# Designing an antibody against the protease Prp

A leucine on a helix, flanked by a glutamate and a glutamine, offers a hydrophobic foothold among polar neighbors. It belongs to our target, the ribosomal processing cysteine protease Prp from Mycoplasmatota. The binder is an antibody Fv, numbered sequentially along each chain. All structures and binding changes here come from computation, not measurement.

Target: MIKYHVRKDQAITEVKVSGHANYAKHGEDIVCAAVSTATILTYNALERMGFKDNLNVSVSDGFFHLEVLKPNEFLGYLLDNLEDTLHQLELQYPKYIKYQKEG

Starting design: VH: EVQLVESGAEVKKPGSSVKVSCMASGGSIRKHGISWVRQAPGQGLEWMGGIIALLGTTNYAQKFQGRVTITADASTSTVYMELSSLRSEDTAVYYCARLIVMRTEDGSTPVIDVWGQGTTVTVSS VL: QSALTQPASLSGSPGQSITISCSGSSSDLGDDNDVSWYQQHPGKAPKLIIYDDSDRPSGVSDRLSGSKSGTTASLTISGLQAEDEADYYCSSYLDGMKYVFGGGTKLTVL

Here is the predicted structure of the unmutated complex.
Amino acid sequence: MIKYHVRKDQAITEVKVSGHANYAKHGEDIVCAAVSTATILTYNALERMGFKDNLNVSVSDGFFHLEVLKPNEFLGYLLDNLEDTLHQLELQYPKYIKYQKEG
Amino acid sequence: EVQLVESGAEVKKPGSSVKVSCMASGGSIRKHGISWVRQAPGQGLEWMGGIIALLGTTNYAQKFQGRVTITADASTSTVYMELSSLRSEDTAVYYCARLIVMRTEDGSTPVIDVWGQGTTVTVSS
Amino acid sequence: QSALTQPASLSGSPGQSITISCSGSSSDLGDDNDVSWYQQHPGKAPKLIIYDDSDRPSGVSDRLSGSKSGTTASLTISGLQAEDEADYYCSSYLDGMKYVFGGGTKLTVL
């Protein structure tokens, strides 16, 4: 199962996504593919817009962690869109991706 | 405060089609899904299909596959359900309902929480 | 031919408690399936009363409680009142926006 968490202070300050959906075997898992695409597209867009120094990002197999060091309005819009996308994937695949409170 | 308002009652002939609208007020269809559930007279609730407009995805109950089409217009916050090749057994109240992720103790869960008022469709010759 | 099985009707007296059962296969009503309950008064749309097996939406009386064990979900209504007379439906979320409903239970308060 993929777990995701979003921390906010008026705006998103952290996005963490971890785990594997196990919807299908590796290479055929559309849930894992959708989550990986959404997270990486978001980060690549932020980097192209010049926000690389505004962020601290860690990516590895089954792990995506983004922290906001310097907030910005347009950076916030892209992170809001990522959250909305993860939320809608949860609506469609609740057995394979779910929101997690930090504990 | 989200309300779903459906289009008015319709009387149709067998073999025709019906298109029911569902407009969301007080919210945005970009933030949730819409499910369609029907209820024949004196019968229970029957799921027909649903849409997640932000992802551009639909899914239909196998019973209705090929006869039902669900679409969305985000600019008007309106979802449409079209049922073709109508028969007398399609006489029912057609509900749209909001599919959201609700907060729980240990995370979240999908749920249908808000229902439209229902659209009566009568199919008779 | 509902995927979930409920008794067709139940009755109780004011002040009593009643329990409505909802059962299904392990694929329709198992550990991975979140169960919801809906109350429907005559001529009205259904209303969500229980979600995630046992949680109540804001504004729903604490006289209504839900539980799930194995492949059976239960709705318990304590302190029955005349306003509880309605049709009750369980539902289970499968995935991909798919829902299955029980056949419904007509509750009469005598």
């Amino acid at each position: 199962m993929i777990k995701y968490h979003v921390r906010k202070d008026q705006a998103i300050t952290e996005v963490k996504v971890s785990g594997h959906a196990n919807y299908a075997k590796h290479g055929e898992d559309i849930v894992c593919a959708a989550v990986s695409t959404a997270t990486i597209l978001t980060y690549n867009a932020l980097e192209r817009m010049g926000f690389k120094d505004n962020l601290n990002v860690s990516v590895s197999d089954g792990f995506f962690h983004l922290e906001v060091l310097k907030p910005n309005e347009f950076l916030g819009y892209l992170l809001d869109n990522l959250e909305d996308t993860l939320h809608q994937l949860e609506l469609q695949y609740p057995k394979y991706i779910k929101y997690q409170k930090e504990g | 405060e989200v309300q779903l308002v459906e289009s008015g009652a319709e009387v149709k002939k067998p073999g025709s089609s019906v298109k029911v609208s569902c407009m969301a007020s007080g919210g945005s269809i970009r933030k949730h899904g819409i499910s369609w559930v029907r209820q024949a007279p004196g019968q229970g609730l029957e799921w027909m299909g649903g849409i997640i407009a932000l992802l551009g995805t639909t899914n239909y109950a196998q019973k209705f596959q090929g006869r039902v089409t669900i679409t969305a217009d985000a600019s008007t916050s309106t979802v449409y359900m079209e049922l073709s090749s109508l028969r007398s057994e399609d006489t029912a109240v057609y509900y749209c309902a909001r599919l959201i992720v609700m907060r729980t103790e240990d995370g979240s869960t999908p749920v249908i929480d808000v229902w439209g008022q229902g659209t009566t469709v009568t199919v008779s010759s | 031919q509902s995927a979930l099985t409920q008794p067709a009707s139940l009755s109780g007296s004011p002040g009593q408690s009643i329990t409505i059962s909802c059962s299904g296969s392990s694929s329709d009503l198992g550990d991975d399936n979140d169960v919801s309950w809906y109350q429907q008064h005559p001529g009205k749309a259904p209303k969500l009363i229980i979600y995630d097996d046992s949680d109540r939406p804001s504004g729903v009386s604490d006289r209504l409680s839900g539980s799930k064990s194995g492949t059976t979900a239960s709705l318990t209504i304590s302190g029955l009142q005349a306003e509880d007379e309605a049709d009750y439906y369980c539902s289970s979320y499968l995935d991909g926006m798919k829902y299955v409903f029980g056949g419904g239970t007509k509750l009469t308060v005598l």

That leucine is Leu91. The target's helix also presents Asp84, His87, Gln88, Glu90 and Gln92, followed by a loop bearing Pro94 and Lys95 and a strand bearing Lys98 and Tyr99. Each mutant is built on, and compared with, the current lead, the best design so far.

## 1. Heavy-chain Arg30Leu and Ile100Val

If both substitutions are engineered into the starting design, the target is predicted to find it a tighter partner, and this mutant becomes the current lead. Before and after, position 30 in CDR-H1 only grazes target Gln88, and position 100 in CDR-H3 grazes target Leu91. Heavy-chain Pro110 shifts from target Pro94 to Leu91, while light-chain Asp95 settles against Pro94. The benefit may be indirect, and neither substitution can be credited alone.

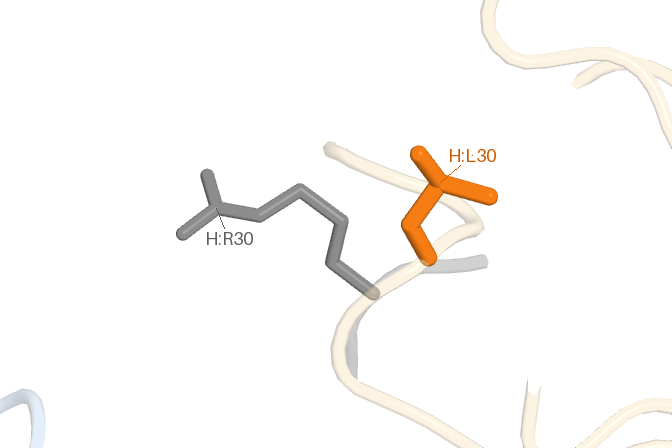
Heavy-chain Arg30Leu, with no target residue near enough to draw; close-ups show old side chains gray, new ones orange and target residues blue. Here and below, any dashes link polar atoms that lie close in one sampled model; the description keeps to bonds found in a majority of the models.

## 2. Heavy-chain Ser108Tyr and light-chain Tyr93Leu

The predicted outcome of this pair is a loss. In CDR-H3, Ser108 hydrogen-bonds to target Glu90 and the Tyr99 backbone; tyrosine merely rests against target His87 and Tyr99. In CDR-L3, leucine keeps contact with target Pro94 but lacks the hydroxyl that bonds to the Leu91 backbone. Either loss of polar anchoring could be responsible.

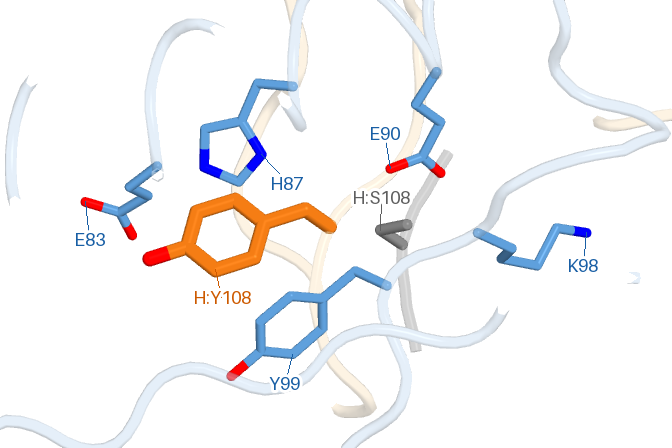
Heavy-chain Ser108Tyr near target His87, Glu90 and Tyr99.

## 3. Heavy-chain Leu30Arg and Leu54Pro

This mutant is dropped, with far worse predicted binding. No reliable binding mode emerges, so there are no new contacts to read. Arg30 merely restores the starting residue, which casts suspicion on proline: it may distort CDR-H2 where Leu54 lies against target Gln88.

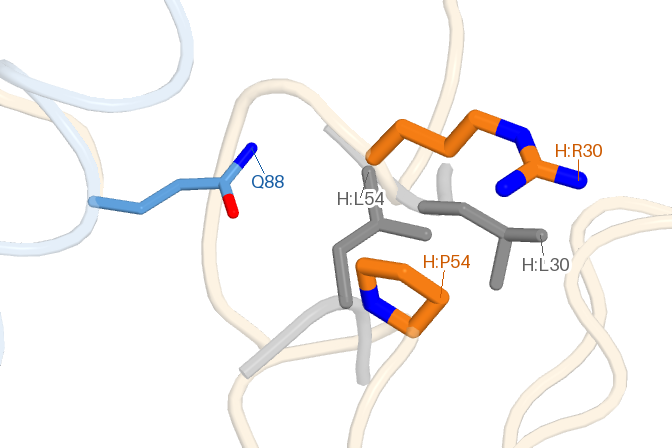
Heavy-chain Leu54Pro and Leu30Arg overlaid on the earlier design's pose, beside target Gln88.

## 4. Heavy-chain Arg103Leu

With Arg103Leu, the target is expected to find a tighter partner, and the mutant becomes the current lead. This CDR-H3 arginine forms a salt bridge with target Glu83 and a hydrogen bond to Tyr99. Leucine gives up both but still lies against Tyr99. Plausibly, a nonpolar side chain suits the aromatic ring and costs less to remove from water, though contacts in CDR-H1 and CDR-H2 also shift.

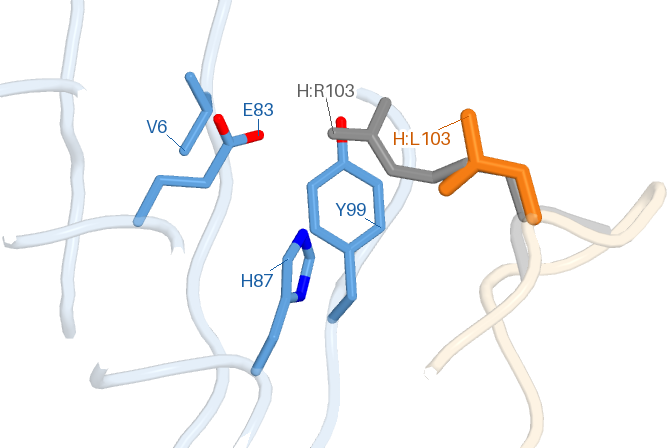
Heavy-chain Arg103Leu near target Glu83, His87 and Tyr99.

## 5. Heavy-chain Val101Pro

The computed result of Val101Pro is weaker engagement. In CDR-H3, valine spans target His87, Glu90 and Leu91, whereas proline loses Glu90. A new backbone hydrogen bond between heavy-chain Asp106 and target Lys101 does not compensate. Proline's ring probably fits this stretch of helix less well.

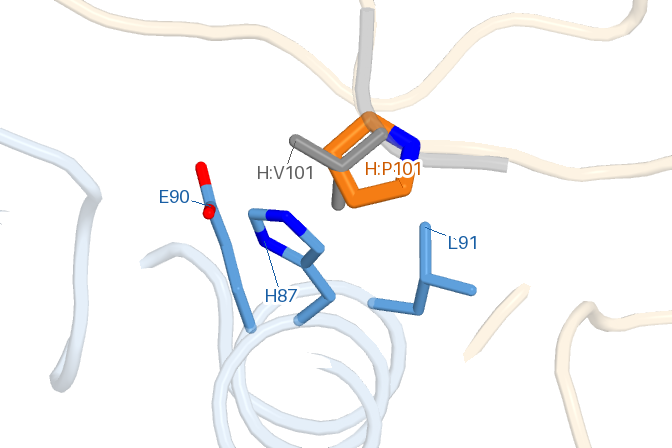
Heavy-chain Val101Pro facing target His87, Glu90 and Leu91.

## 6. Heavy-chain Ile52His and Leu103Phe

This mutant is set aside, as it is predicted to bind far worse. The complex cannot be modelled with confidence. In the current lead, Ile52 of CDR-H2 nestles among target Gln88, Leu91 and Gln92, where a polar ring may fit badly. Phenylalanine could also crowd target Tyr99, and the effects cannot be separated.

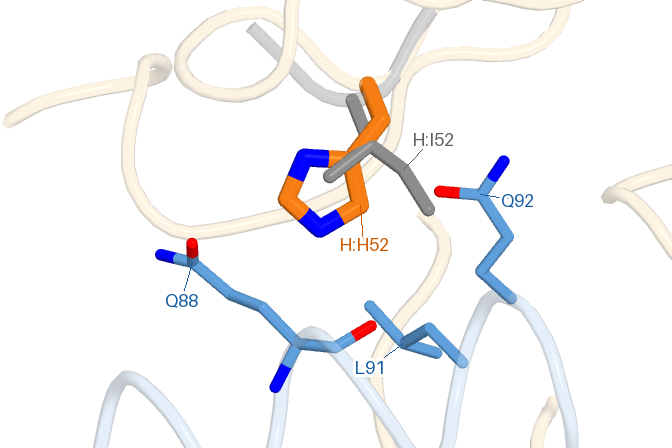
Heavy-chain Ile52His beside target Gln88, Leu91 and Gln92.

## 7. Heavy-chain Leu99Ile and Ser108Arg

Given these substitutions, the target is predicted to find a far looser partner. Again no trustworthy pose results. Within CDR-H3, Leu99 normally contacts target Leu91, while Ser108 hydrogen-bonds to target Glu90 and Lys98. Arginine may be too long for the serine's niche, although isoleucine's altered branching could also matter.

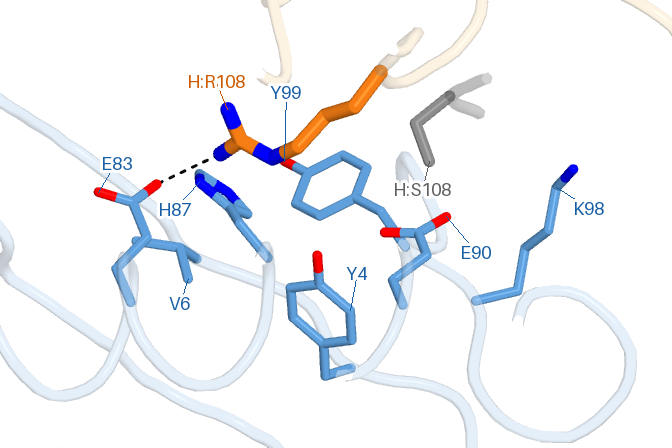
Heavy-chain Ser108Arg among target residues including Glu90, Lys98 and Tyr99.

## 8. Light-chain Asp95Glu

The predicted outcome of Asp95Glu is essentially no change, so the current lead stands. This CDR-L3 aspartate only brushes target Gln92, Pro94 and Lys95; the longer glutamate reaches Lys95 to form a salt bridge. Water competes for such charges, which may explain the lack of benefit.

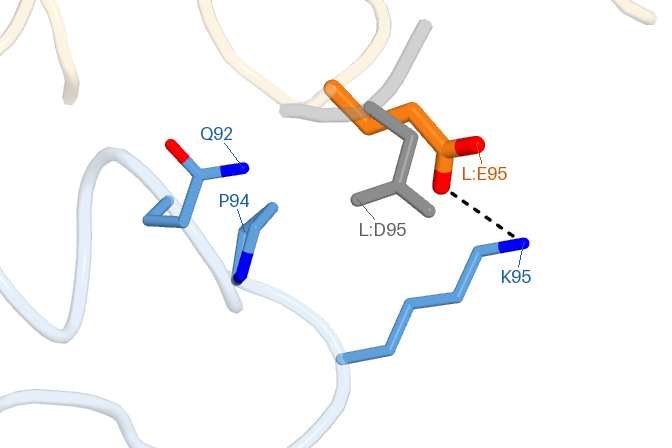
Light-chain Asp95Glu near target Gln92, Pro94 and Lys95.

## 9. Heavy-chain Val101Pro and light-chain Gly96Asn

This mutant is dropped for weaker predicted binding. Asparagine in CDR-L3 hydrogen-bonds to target Gln92 through both backbone and side chain, where glycine makes only glancing contact. Proline, however, again loses target Glu90. Since it is unfavorable alone, it is the likelier cause.

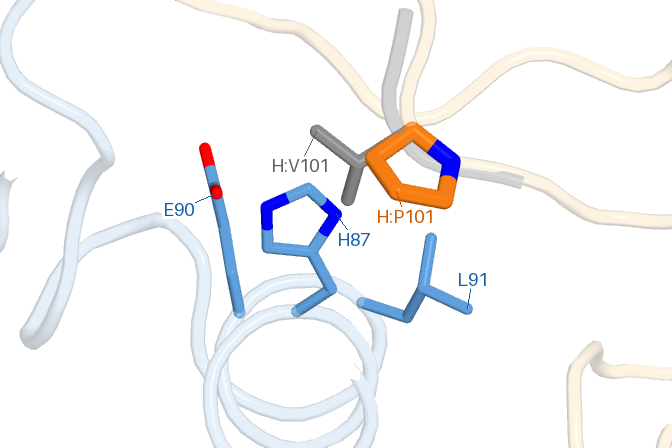
Heavy-chain Val101Pro against target His87, Glu90 and Leu91.

## 10. Heavy-chain Leu54Asn and Val111Ala

With this pair, the target is expected to find a tighter partner, and the mutant becomes the current lead. Leu54 lies against target Thr85 and Gln88, whereas asparagine only skims Gln88. Position 111 in CDR-H3 has no stable target contact either way. Meanwhile, heavy-chain Lys31 gains a salt bridge with target Asp84 and a backbone hydrogen bond to Gln88. The loops may seat better, but neither substitution is tested alone.

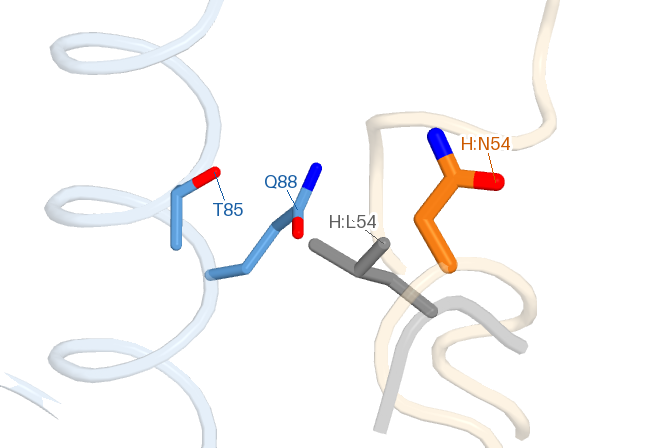
Heavy-chain Leu54Asn beside target Thr85 and Gln88.

## 11. Light-chain Gly96Asn

The computed effect of Gly96Asn alone is negligible, and it is not kept. Glycine now already makes the backbone hydrogen bond with target Gln92, and asparagine adds one from its side chain. Other contacts are traded, including loss of the bridge between heavy-chain Lys31 and target Asp84, so gains and losses may cancel.

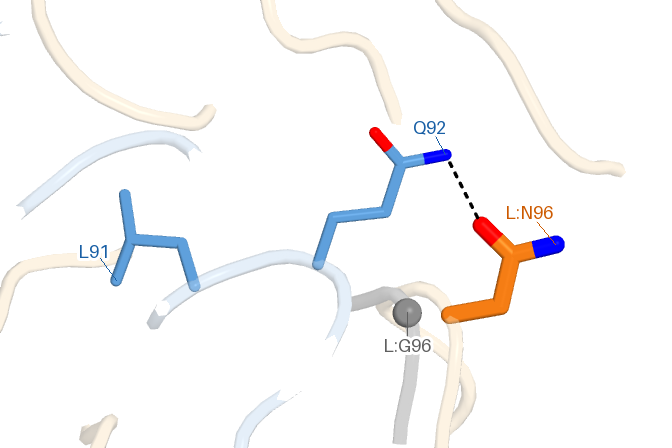
Light-chain Gly96Asn near target Leu91 and Gln92.

## 12. Heavy-chain Thr57Val

This mutant brings neither gain nor loss in predicted binding, leaving the current lead in place. Valine resembles threonine in shape but has no hydroxyl, so this CDR-H2 position loses its hydrogen bond to target Gln92. Heavy-chain Asn59 supplies one instead, perhaps covering the loss.

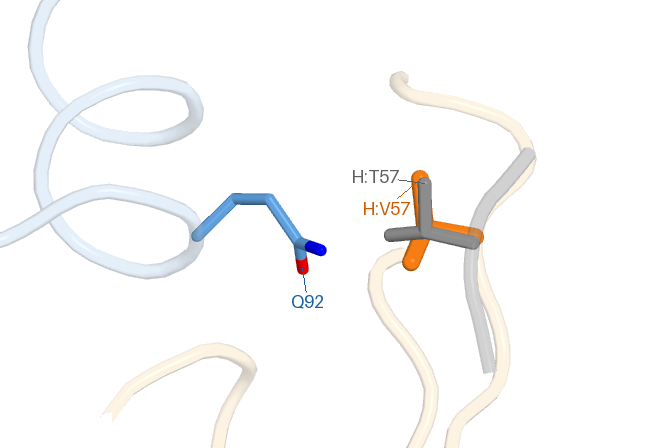
Heavy-chain Thr57Val beside target Gln92.

## 13. Heavy-chain Asp106Thr

If Asp106Thr is introduced, the target is predicted to find an essentially unchanged partner, and the current lead stays. Both side chains make only fleeting contact with target Lys101, suggesting that charge at this CDR-H3 position matters little.

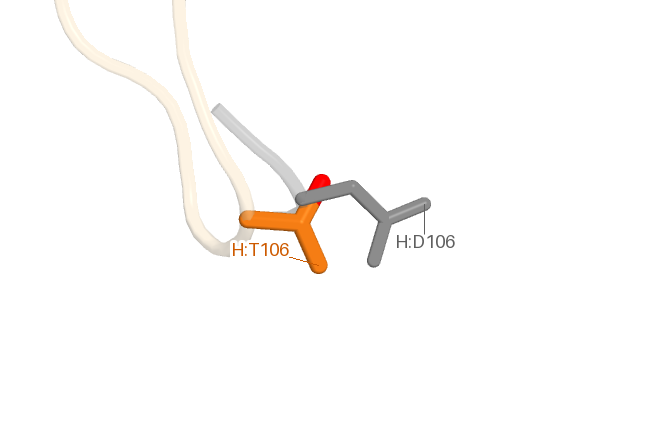
Heavy-chain Asp106Thr, with no target residue close enough to show.

## 14. Heavy-chain Thr57Pro and light-chain Tyr93Asp

The predicted outcome of this pair is a loss. Proline touches target Gln92 without hydrogen-bonding to it. Aspartate forfeits the tyrosine's bond to the target Leu91 backbone and most of its contact with Pro94. Because valine is tolerated at heavy-chain 57, the missing tyrosine is the stronger suspect, though proline may also strain CDR-H2.

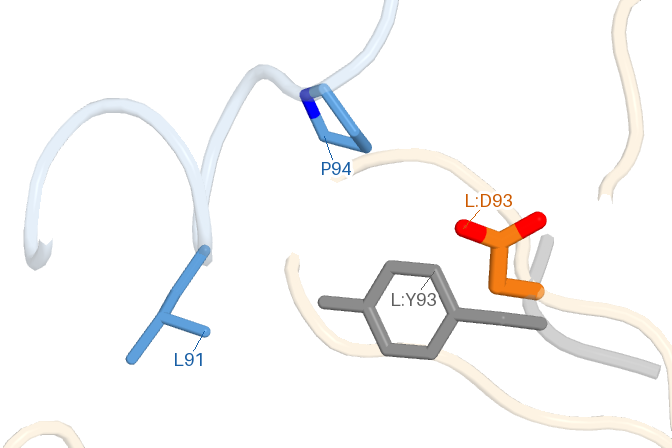
Light-chain Tyr93Asp near target Leu91 and Pro94.

## 15. Heavy-chain Gly33Leu and light-chain Gly96Ser

This mutant is rejected, with weaker binding predicted. The new CDR-H1 leucine reaches target Leu91, which glycine scarcely contacts, but heavy-chain Leu99 loses its own hold there, suggesting crowding. Serine replaces the backbone-to-backbone bond with target Gln92 by one from its side chain. Either substitution could contribute.

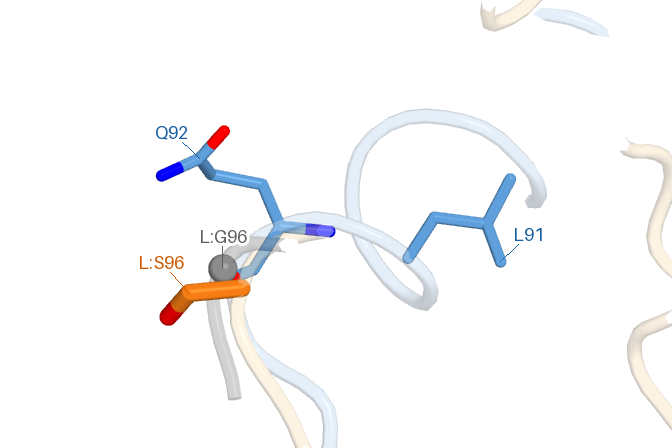
Light-chain Gly96Ser beside target Leu91 and Gln92.

## 16. Heavy-chain Leu55Tyr and light-chain Met97Ala

With these substitutions, the target is expected to find much the same partner, so neither is kept. In CDR-H2, tyrosine retains the leucine's contacts with target Leu89 and Gln92 but trades Gln88 for contact and a hydrogen bond with target Tyr93. The CDR-L3 methionine and its replacement both sit at the fringe of the interface. The exchange appears roughly even.

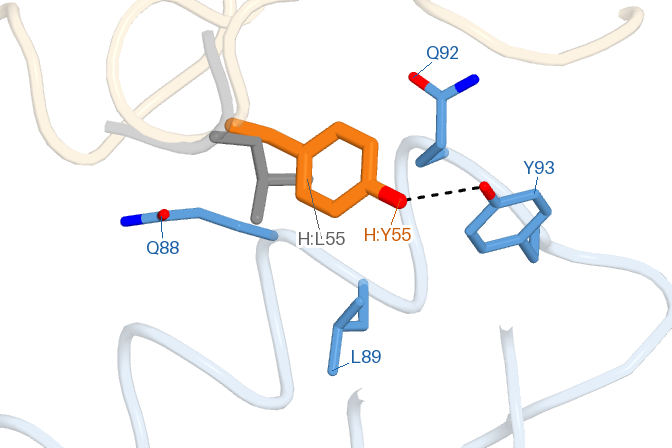
Heavy-chain Leu55Tyr among target Gln88, Leu89, Gln92 and Tyr93.

## What the target wants from a binder

The best design is mutant 10, carrying heavy-chain Arg30Leu, Ile100Val, Leu54Asn, Arg103Leu and Val111Ala. It is predicted to bind far better than the starting design, and its modelled interface is moderately confident.

Final design: VH: EVQLVESGAEVKKPGSSVKVSCMASGGSILKHGISWVRQAPGQGLEWMGGIIANLGTTNYAQKFQGRVTITADASTSTVYMELSSLRSEDTAVYYCARLVVMLTEDGSTPAIDVWGQGTTVTVSS VL: QSALTQPASLSGSPGQSITISCSGSSSDLGDDNDVSWYQQHPGKAPKLIIYDDSDRPSGVSDRLSGSKSGTTASLTISGLQAEDEADYYCSSYLDGMKYVFGGGTKLTVL

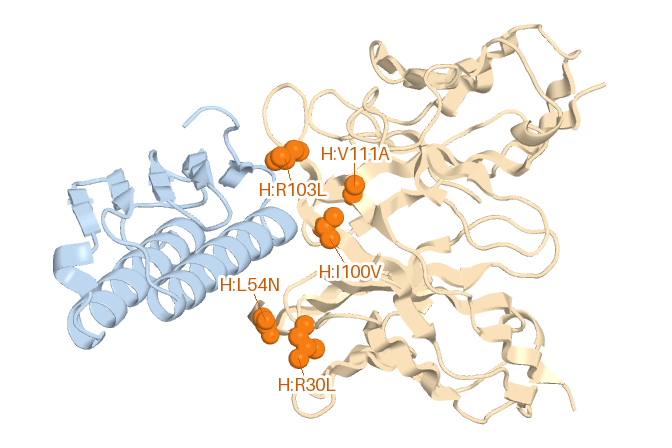
The final complex, with the target pale blue, the binder pale orange and side chains that differ from the start as orange spheres.

The predictions favor aliphatic side chains around target Leu91, supplied by heavy-chain Ile52, Leu99, Val101 and Pro110, with heavy-chain Leu55 covering neighboring Leu89. Against target Tyr99, they prefer leucine to arginine at heavy-chain 103.

They also favor keeping two hydroxyl groups: the small heavy-chain Ser108 beside target Glu90, and light-chain Tyr93, which bonds to the target Leu91 backbone while its ring meets Pro94. Both are replaced only in double mutants, so their importance is inferred. Heavy-chain Lys31 and Thr57 and light-chain Gly96 add polar contacts along the helix, but individual bonds there seem exchangeable.

Avoid proline at heavy-chain 101 and probably 54, and be wary of bulkier residues at heavy-chain 33, 52 and 108. An added salt bridge to target Lys95 or hydrogen bond to Gln92 brings no predicted gain by itself.